Student: A tryptophan stands out in one loop of this site, on a SET domain-containing protein from unclassified Moorena.

The target sequence is: MINYLSHVSVVKTHNKGKGVFADKKFDVGEIVLVGKPVAKSPERTWQTLQLDINTHVRMDEPFELVNHSCDPNCGIKLNEFNGYSLVAMKEIIQGEEVTFDYCMSEWISIAVPNCNCQSNICRGSINGGKFLSDQILEKYRGLLAPYYAKLVNIQLSDQLK

The starting minibinder, of 84 residues, is: GDDDDNTNGRGPMSPVTFARRLRAALAKAIPDAVPILLASFTNEARGGLRKVEADPDLTDDERREAVRTYEDLLAELRRAQEAQ

Modelled complex:
């Protein structure tokens, strides 16, 4: 039996806020963190994650405290709790911050209006999966919220009419 | 406090930091996102106001300042929605 206990810590840094950090190395494909919904919200808020076109939830801690990066080390997958798990998309070393791209779950994103991830590929303004380039969407293949298939198909149909 | 300084995520933030980030978001928003941002930020500000009004750990002065911050922000958001 594989044990998926999380090995992450919440760190409150002086003048930088909270983040979630790896307590061990994670290999590509490992489950880093299992997020479980703790509340449904009828609308998108600053703190919710989107599970479907009209479905928004608050995730439990520490998942809720995982920060955005435009050059993330995790993707997301839907899990048995109807939340998201973080899956390592690249090697994560001990002490590294665990991040995902909020555009992986948020069709329209509001939580990070002014991104400070400081990556070389930072997009500056984080507006949601609707506004990601095809190149970024392909890079995230298999690591995006499953409901995106409904929205991408809707967009293509509208364009072809 | 230190919780006020979450810069790239969903961590807790003070009403002042929330208002500052929200204003920055609206200034940089692409046109398609503006109506959604205005609605979402209004809902979040209303929730924040209810939270600070009910928070037993705030002093009367802290509560008054937080309430004022949220009320000013809500008035600003209402004006922005009317300009749509």
């Amino acid at each position: 039996m594989i044990n998926y206990l999380s090995h992450v810590s919440v760190v409150k840094t002086h003048n930088k806020g909270k983040g979630v950090f790896a307590d061990k190395k994670f290999d590509v494909g490992e489950i880093v963190l299992v997020g479980k919904p703790v509340a449904k919200s009828p609308e998108r808020t600053w703190q919710t994650l989107q599970l479907d076109i009209n479905t928004h939830v608050r995730m439990d801690e520490p998942f809720e405290l995982v920060n955005h990066s435009c050059d993330p080390n995790c993707g997301i997958k839907l899990n048995e709790f109807n939340g998201y798990s973080l899956v390592a998309m690249k090697e994560i070393i001990q002490g590294e911050e665990v991040t995902f791209d909020y555009c992986m779950s948020e069709w329209i994103s509001i939580a990070v209006p002014n991104c400070n991830c400081q990556s070389n590929i930072c997009r500056g303004s984080i507006n949601g999966g609707k506004f990601l380039s095809d190149q970024i969407l392909e890079k995230y293949r298999g690591l995006l919220a499953p409901y995106y298939a409904k929205l991408v198909n809707i967009q293509l149909s509208d364009q072809l009419k | 406090g230190d919780d006020d300084d979450n810069t790239n995520g969903r961590g807790p933030m003070s009403p002042v930091t929330f208002a500052r980030r929200l204003r920055a978001a609206l200034a940089k928003a692409i046109p398609d996102a503006v109506p959604i941002l205005l609605a979402s930020f209004t809902n979040e500000a209303r929730g924040g106001l209810r939270k600070v009004e009910a928070d037993p750990d705030l002093t009367d002065d802290e509560r008054r300042e937080a309430v004022r911050t949220y009320e000013d922000l809500l008035a600003e958001l209402r004006r922005a929605q009317e300009a749509q």

Tutor: That tryptophan is target W46, which binder M13 and E44 rest against. All structures and binding outcomes here are computed, not measured. Each design is compared with the template, the best binder so far.

Student: What does D3->G + I30->V do to the binder?

Tutor: D3 grazes target K12, and I30, in helix 2, lies against target F131. Predicted binding is unchanged, so the template stays. G3 remains peripheral, while V30 keeps target F131 and adds N127, suggesting that a smaller branched side chain suffices.

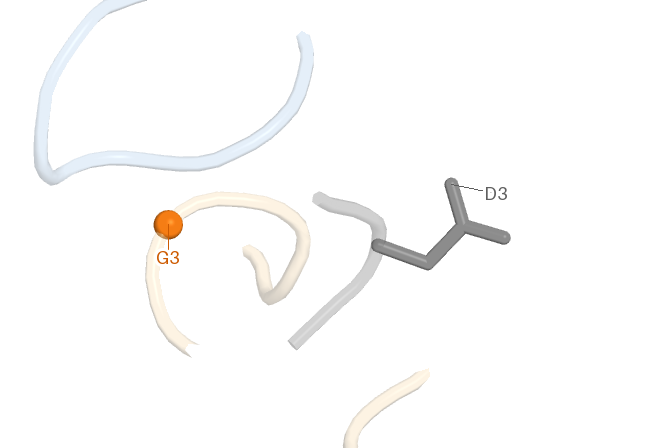
D3->G, with no target residue near enough to draw; close-ups show old side chains in gray, new ones in orange and target residues in blue. Throughout, dashed lines are the polar contacts of just the one model drawn; the text counts only contacts that most of the models share.

Student: And N8->Q + R10->Y?

Tutor: Both sit in a loop. N8 hydrogen-bonds to the backbone of target H68 and N116; R10 touches target Q47, L49 and Y102 and forms a salt bridge with E106. The pair is predicted to weaken binding and is set aside. No reliable pose emerges, and neither mutation can be blamed alone.

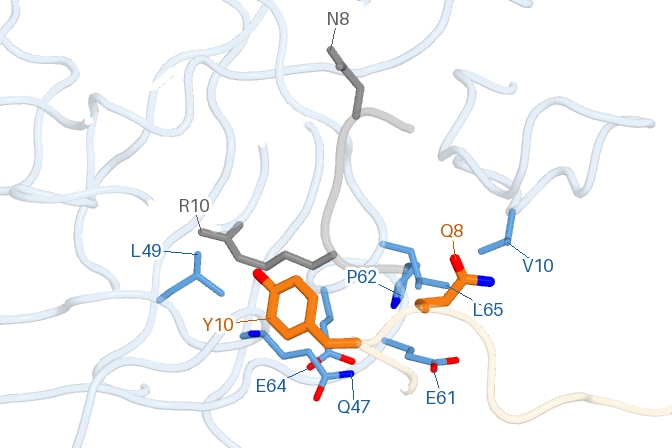
N8->Q + R10->Y overlaid on the template's pose, near target Q47, L49 and E64.

Student: What about K28->D?

Tutor: K28, in helix 2, hydrogen-bonds to target N114. Computed binding goes down, so lysine stays. The binder's placement is uncertain, but a short acid probably cannot replace lysine's long, positive hydrogen-bond donor.

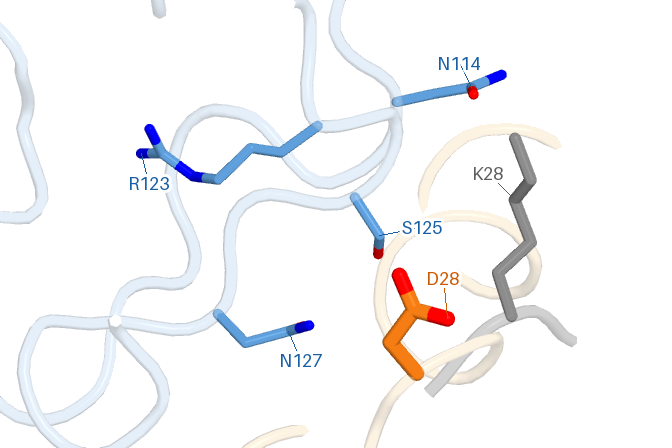
K28->D overlaid on the template's pose, near target N114, R123 and N127.

Student: How does P35->A + A39->R fare?

Tutor: Neither helix 3 residue has a steady target contact. This design comes out ahead in the prediction and becomes the template. R39 forms a salt bridge with target E43, while A35 still has no partner. The charge pairing may help, though removing proline could also alter the helix.

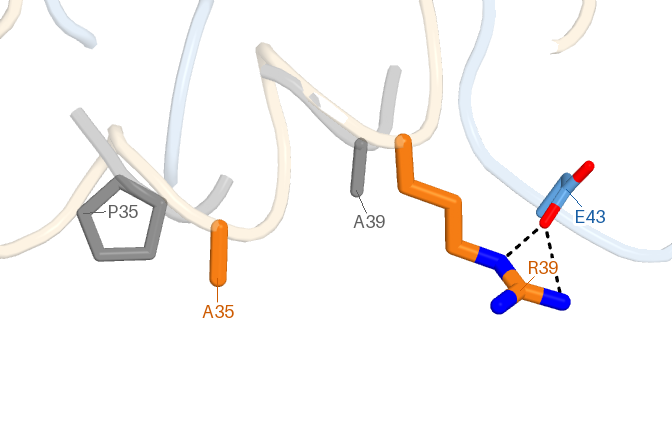
P35->A + A39->R, with target E43.

Student: What does N8->W do?

Tutor: N8 nestles against target C115 and N116 while bonding to H68. Predicted binding is sharply reduced, and the mutation is dropped. No dependable pose results; the bulky ring probably does not fit.

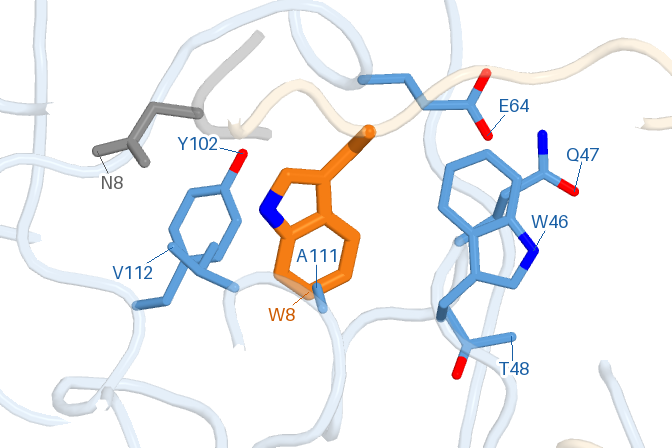
N8->W overlaid on the template's pose, with target W46, Y102 and V112.

Student: And F41->W + P56->D?

Tutor: F41 in helix 3 and P56 in a loop both lack lasting target contacts. Predicted binding is improved, and both mutations carry forward. W41 reaches target I110, while D56 stays off the interface, and binder D4 gains a salt bridge with target K12. The larger ring plausibly buries more hydrophobic surface, but its effect is not isolated.

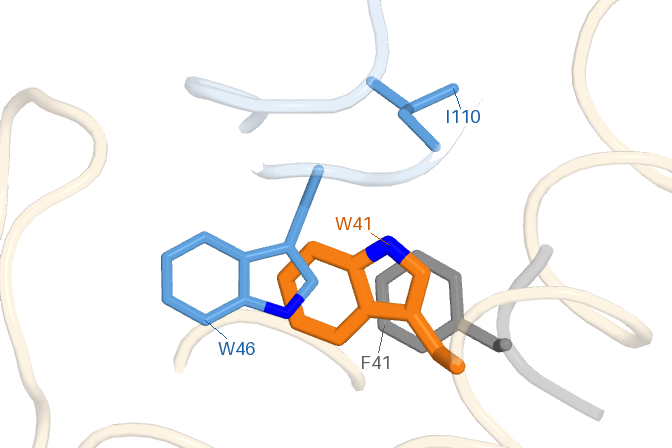
F41->W, with target W46 and I110.

Student: What happens with N6->G + I36->E?

Tutor: N6, in helix 1, hydrogen-bonds to target N67, and I36, in helix 3, leans on target I108. The pair is predicted to be harmful and is left out. E36 keeps that contact and pairs with target R44, but G6 loses the hydrogen bond and binder D4 loses its salt bridge. Those losses may outweigh the gain.

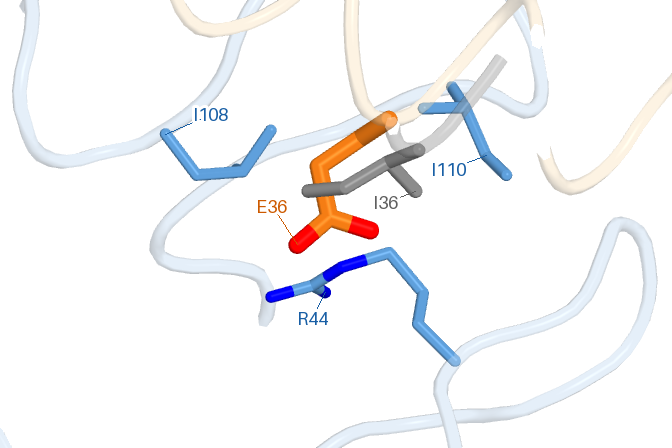
I36->E, with target R44, I108 and I110.

Student: And V34->P?

Tutor: V34, in the loop before helix 3, makes no steady contact. Computed binding goes up greatly, giving a new template. P34 has no partner either, but the pose shifts: binder P12 meets target W46, and binder F18 meets target R44 and T45, while binder D4 and R10 lose salt bridges. Proline may stiffen the loop in a favorable shape.

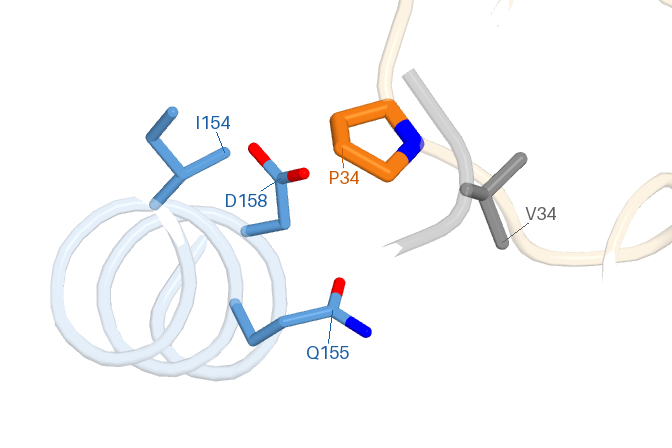
V34->P, with the old binder overlaid on the new pose, near target I154, Q155 and D158.

Student: What about L37->T + E44->V?

Tutor: In helix 3, L37 now sits among target I53, W107 and L151, and E44 forms a salt bridge with target R44. The design falls far behind in the prediction, with no trustworthy pose, and is dropped. Lost hydrophobic packing, lost charge pairing or both could explain it.

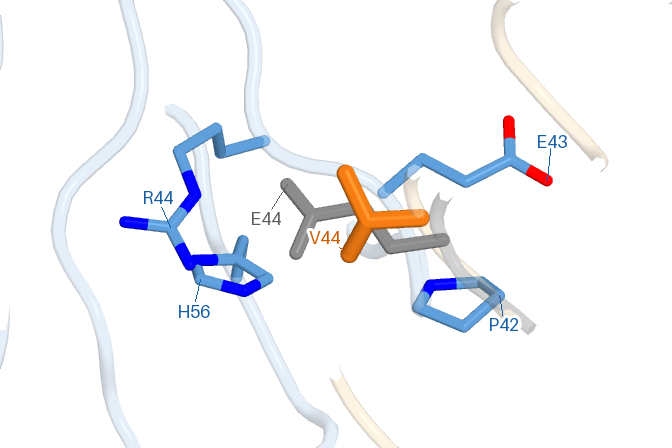
E44->V overlaid on the template's pose, near target E43 and R44.

Student: And L22->M + L26->V?

Tutor: These helix 2 leucines touch target R44 and I108, respectively. Predicted binding is unchanged, and the template stays. M22 keeps its partner; V26 hardly reaches target I108, but binder A25 now does, perhaps compensating.

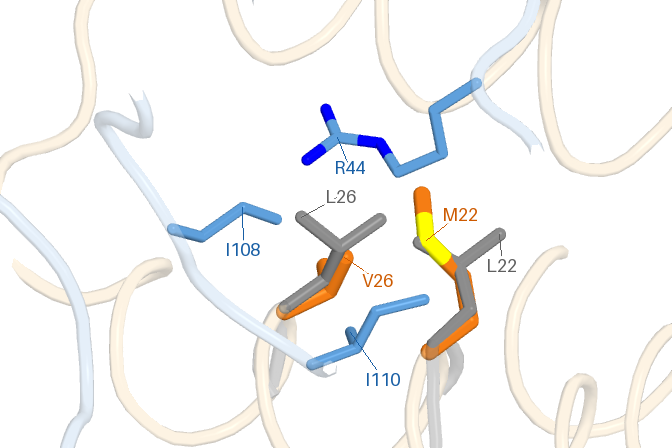
L22->M + L26->V, with target R44, I108 and I110.

Student: How about F18->K + I36->Q?

Tutor: F18, in helix 2, spans target R44, T45, W46 and I110, while I36 touches target I53. Computed binding goes down, and neither is kept. Q36 holds its contact; binder K18 pairs with target E43 but leaves W46, and binder N8 loses contacts. A salt bridge may be a poor trade for aromatic packing, though Q36 could contribute.

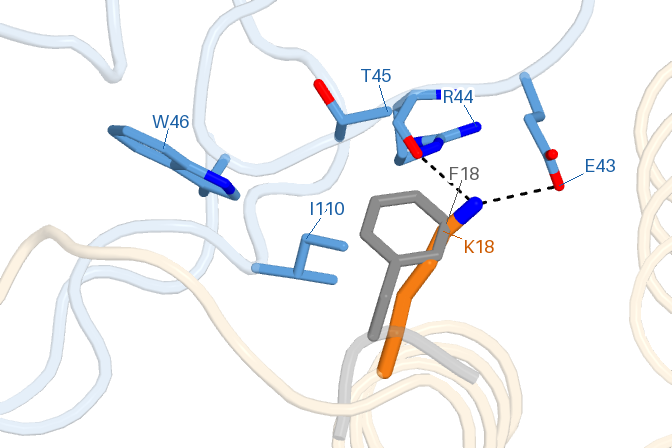
F18->K, with target E43, R44, W46 and I110.

Student: And T7->N + S40->Y?

Tutor: Loop residue T7 brushes target G17, K18 and N67; S40, in helix 3, bonds to the backbone of target I53. The pair is predicted to be harmless, but is not kept. N7 stays marginal, and Y40 lies against target I53 and N54, possibly offsetting the lost bond.

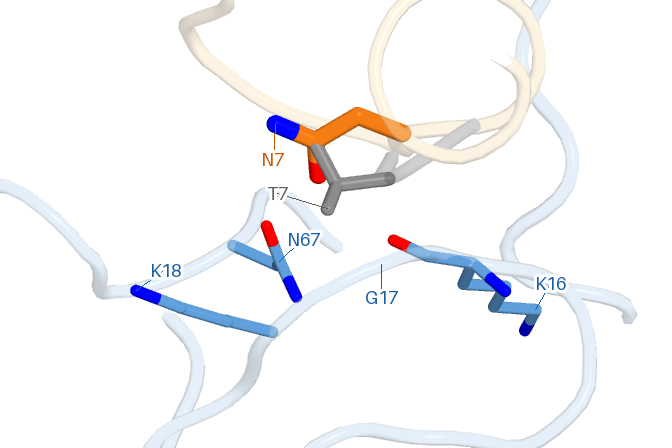
T7->N, with target K16, K18 and N67.

Student: What does N8->V + L26->I do?

Tutor: N8 bonds to target H68 and N116, and L26 touches target I108. Predicted binding holds level, so the template stands. I26 keeps its contact, and V8 retains the backbone-to-backbone bond with target H68. Compact size may matter more here than asparagine's amide.

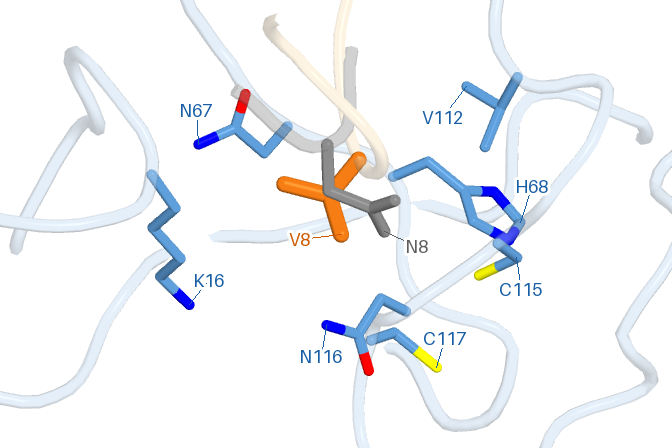
N8->V, with target N67, H68, N116 and C117.

Student: And T7->S + G47->S?

Tutor: T7 skims the target around K18, and G47, in helix 3, grazes target E43. Computed binding stays about the same, and neither is adopted. S7 remains loosely engaged, and S47 rests on target E43, apparently adding little.

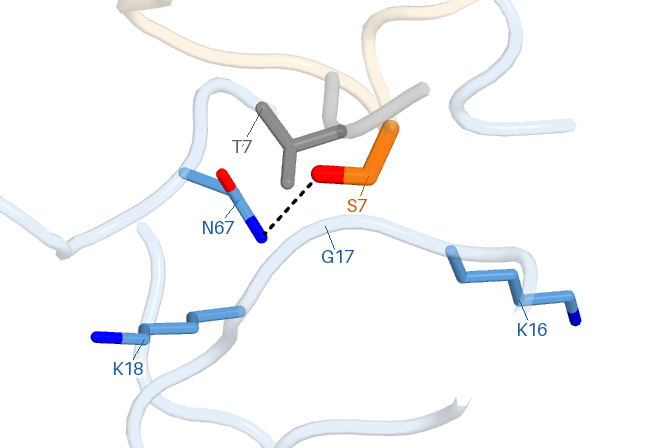
T7->S, with target G17, K18 and N67.

Student: What about D32->E?

Tutor: Loop residue D32 forms a salt bridge with target K130. The prediction is a tie, leaving the template in place. E32 has no steady contact, so that bridge seems dispensable.

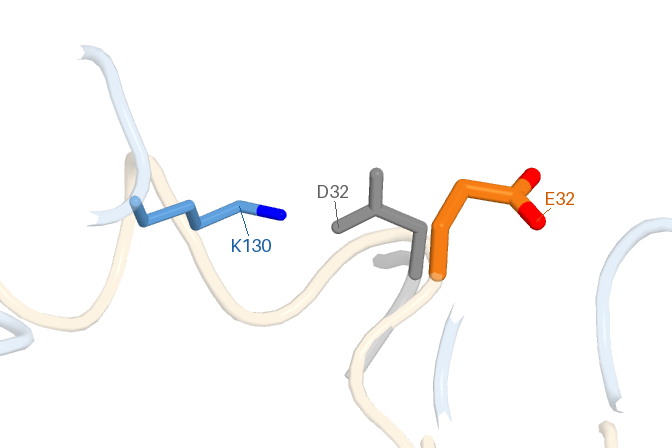
D32->E, with target K130.

Student: And G11->S?

Tutor: G11, in a loop, lightly touches target W46. Predicted binding is unchanged, and the mutation is not kept. S11 touches it just as lightly, suggesting room for a small side chain.

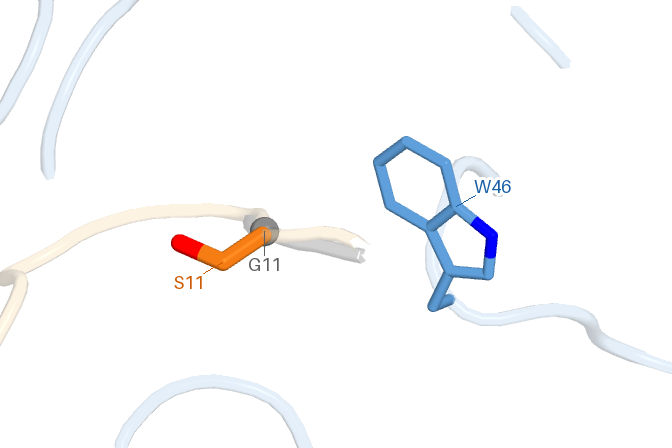
G11->S, with target W46.

Student: Which design is best overall?

Tutor: V34->P + P35->A + A39->R + F41->W + P56->D comes out far ahead of the start in the prediction, with a confidently modelled interface.

Its sequence is: GDDDDNTNGRGPMSPVTFARRLRAALAKAIPDAPAILLRSWTNEARGGLRKVEADDDLTDDERREAVRTYEDLLAELRRAQEAQ

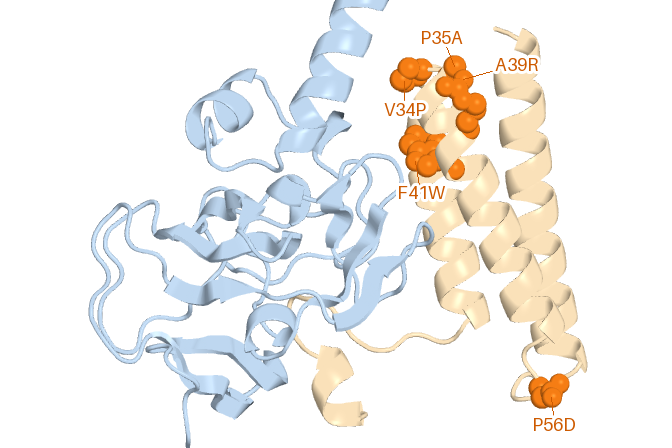
The final complex, with the target pale blue, the binder pale orange and mutated side chains as orange spheres.

Student: What does this target want from a binder?

Tutor: The predictions favor a compact residue at binder position 8 against target H68, arginine at 10 beside target Y102, and lysine over aspartate at 28. They favor hydrophobic packing: binder F18 on target W46, binder L37 among target I53, W107 and L151, and binder W41 on target I108. Binder E44 complements target R44, and proline at 34 seems to help indirectly. The predictions argue against bulk at position 8, and against trading hydrophobic interface contacts for polar ones, even when a new salt bridge appears. Several of these preferences rest on paired mutations and remain tentative.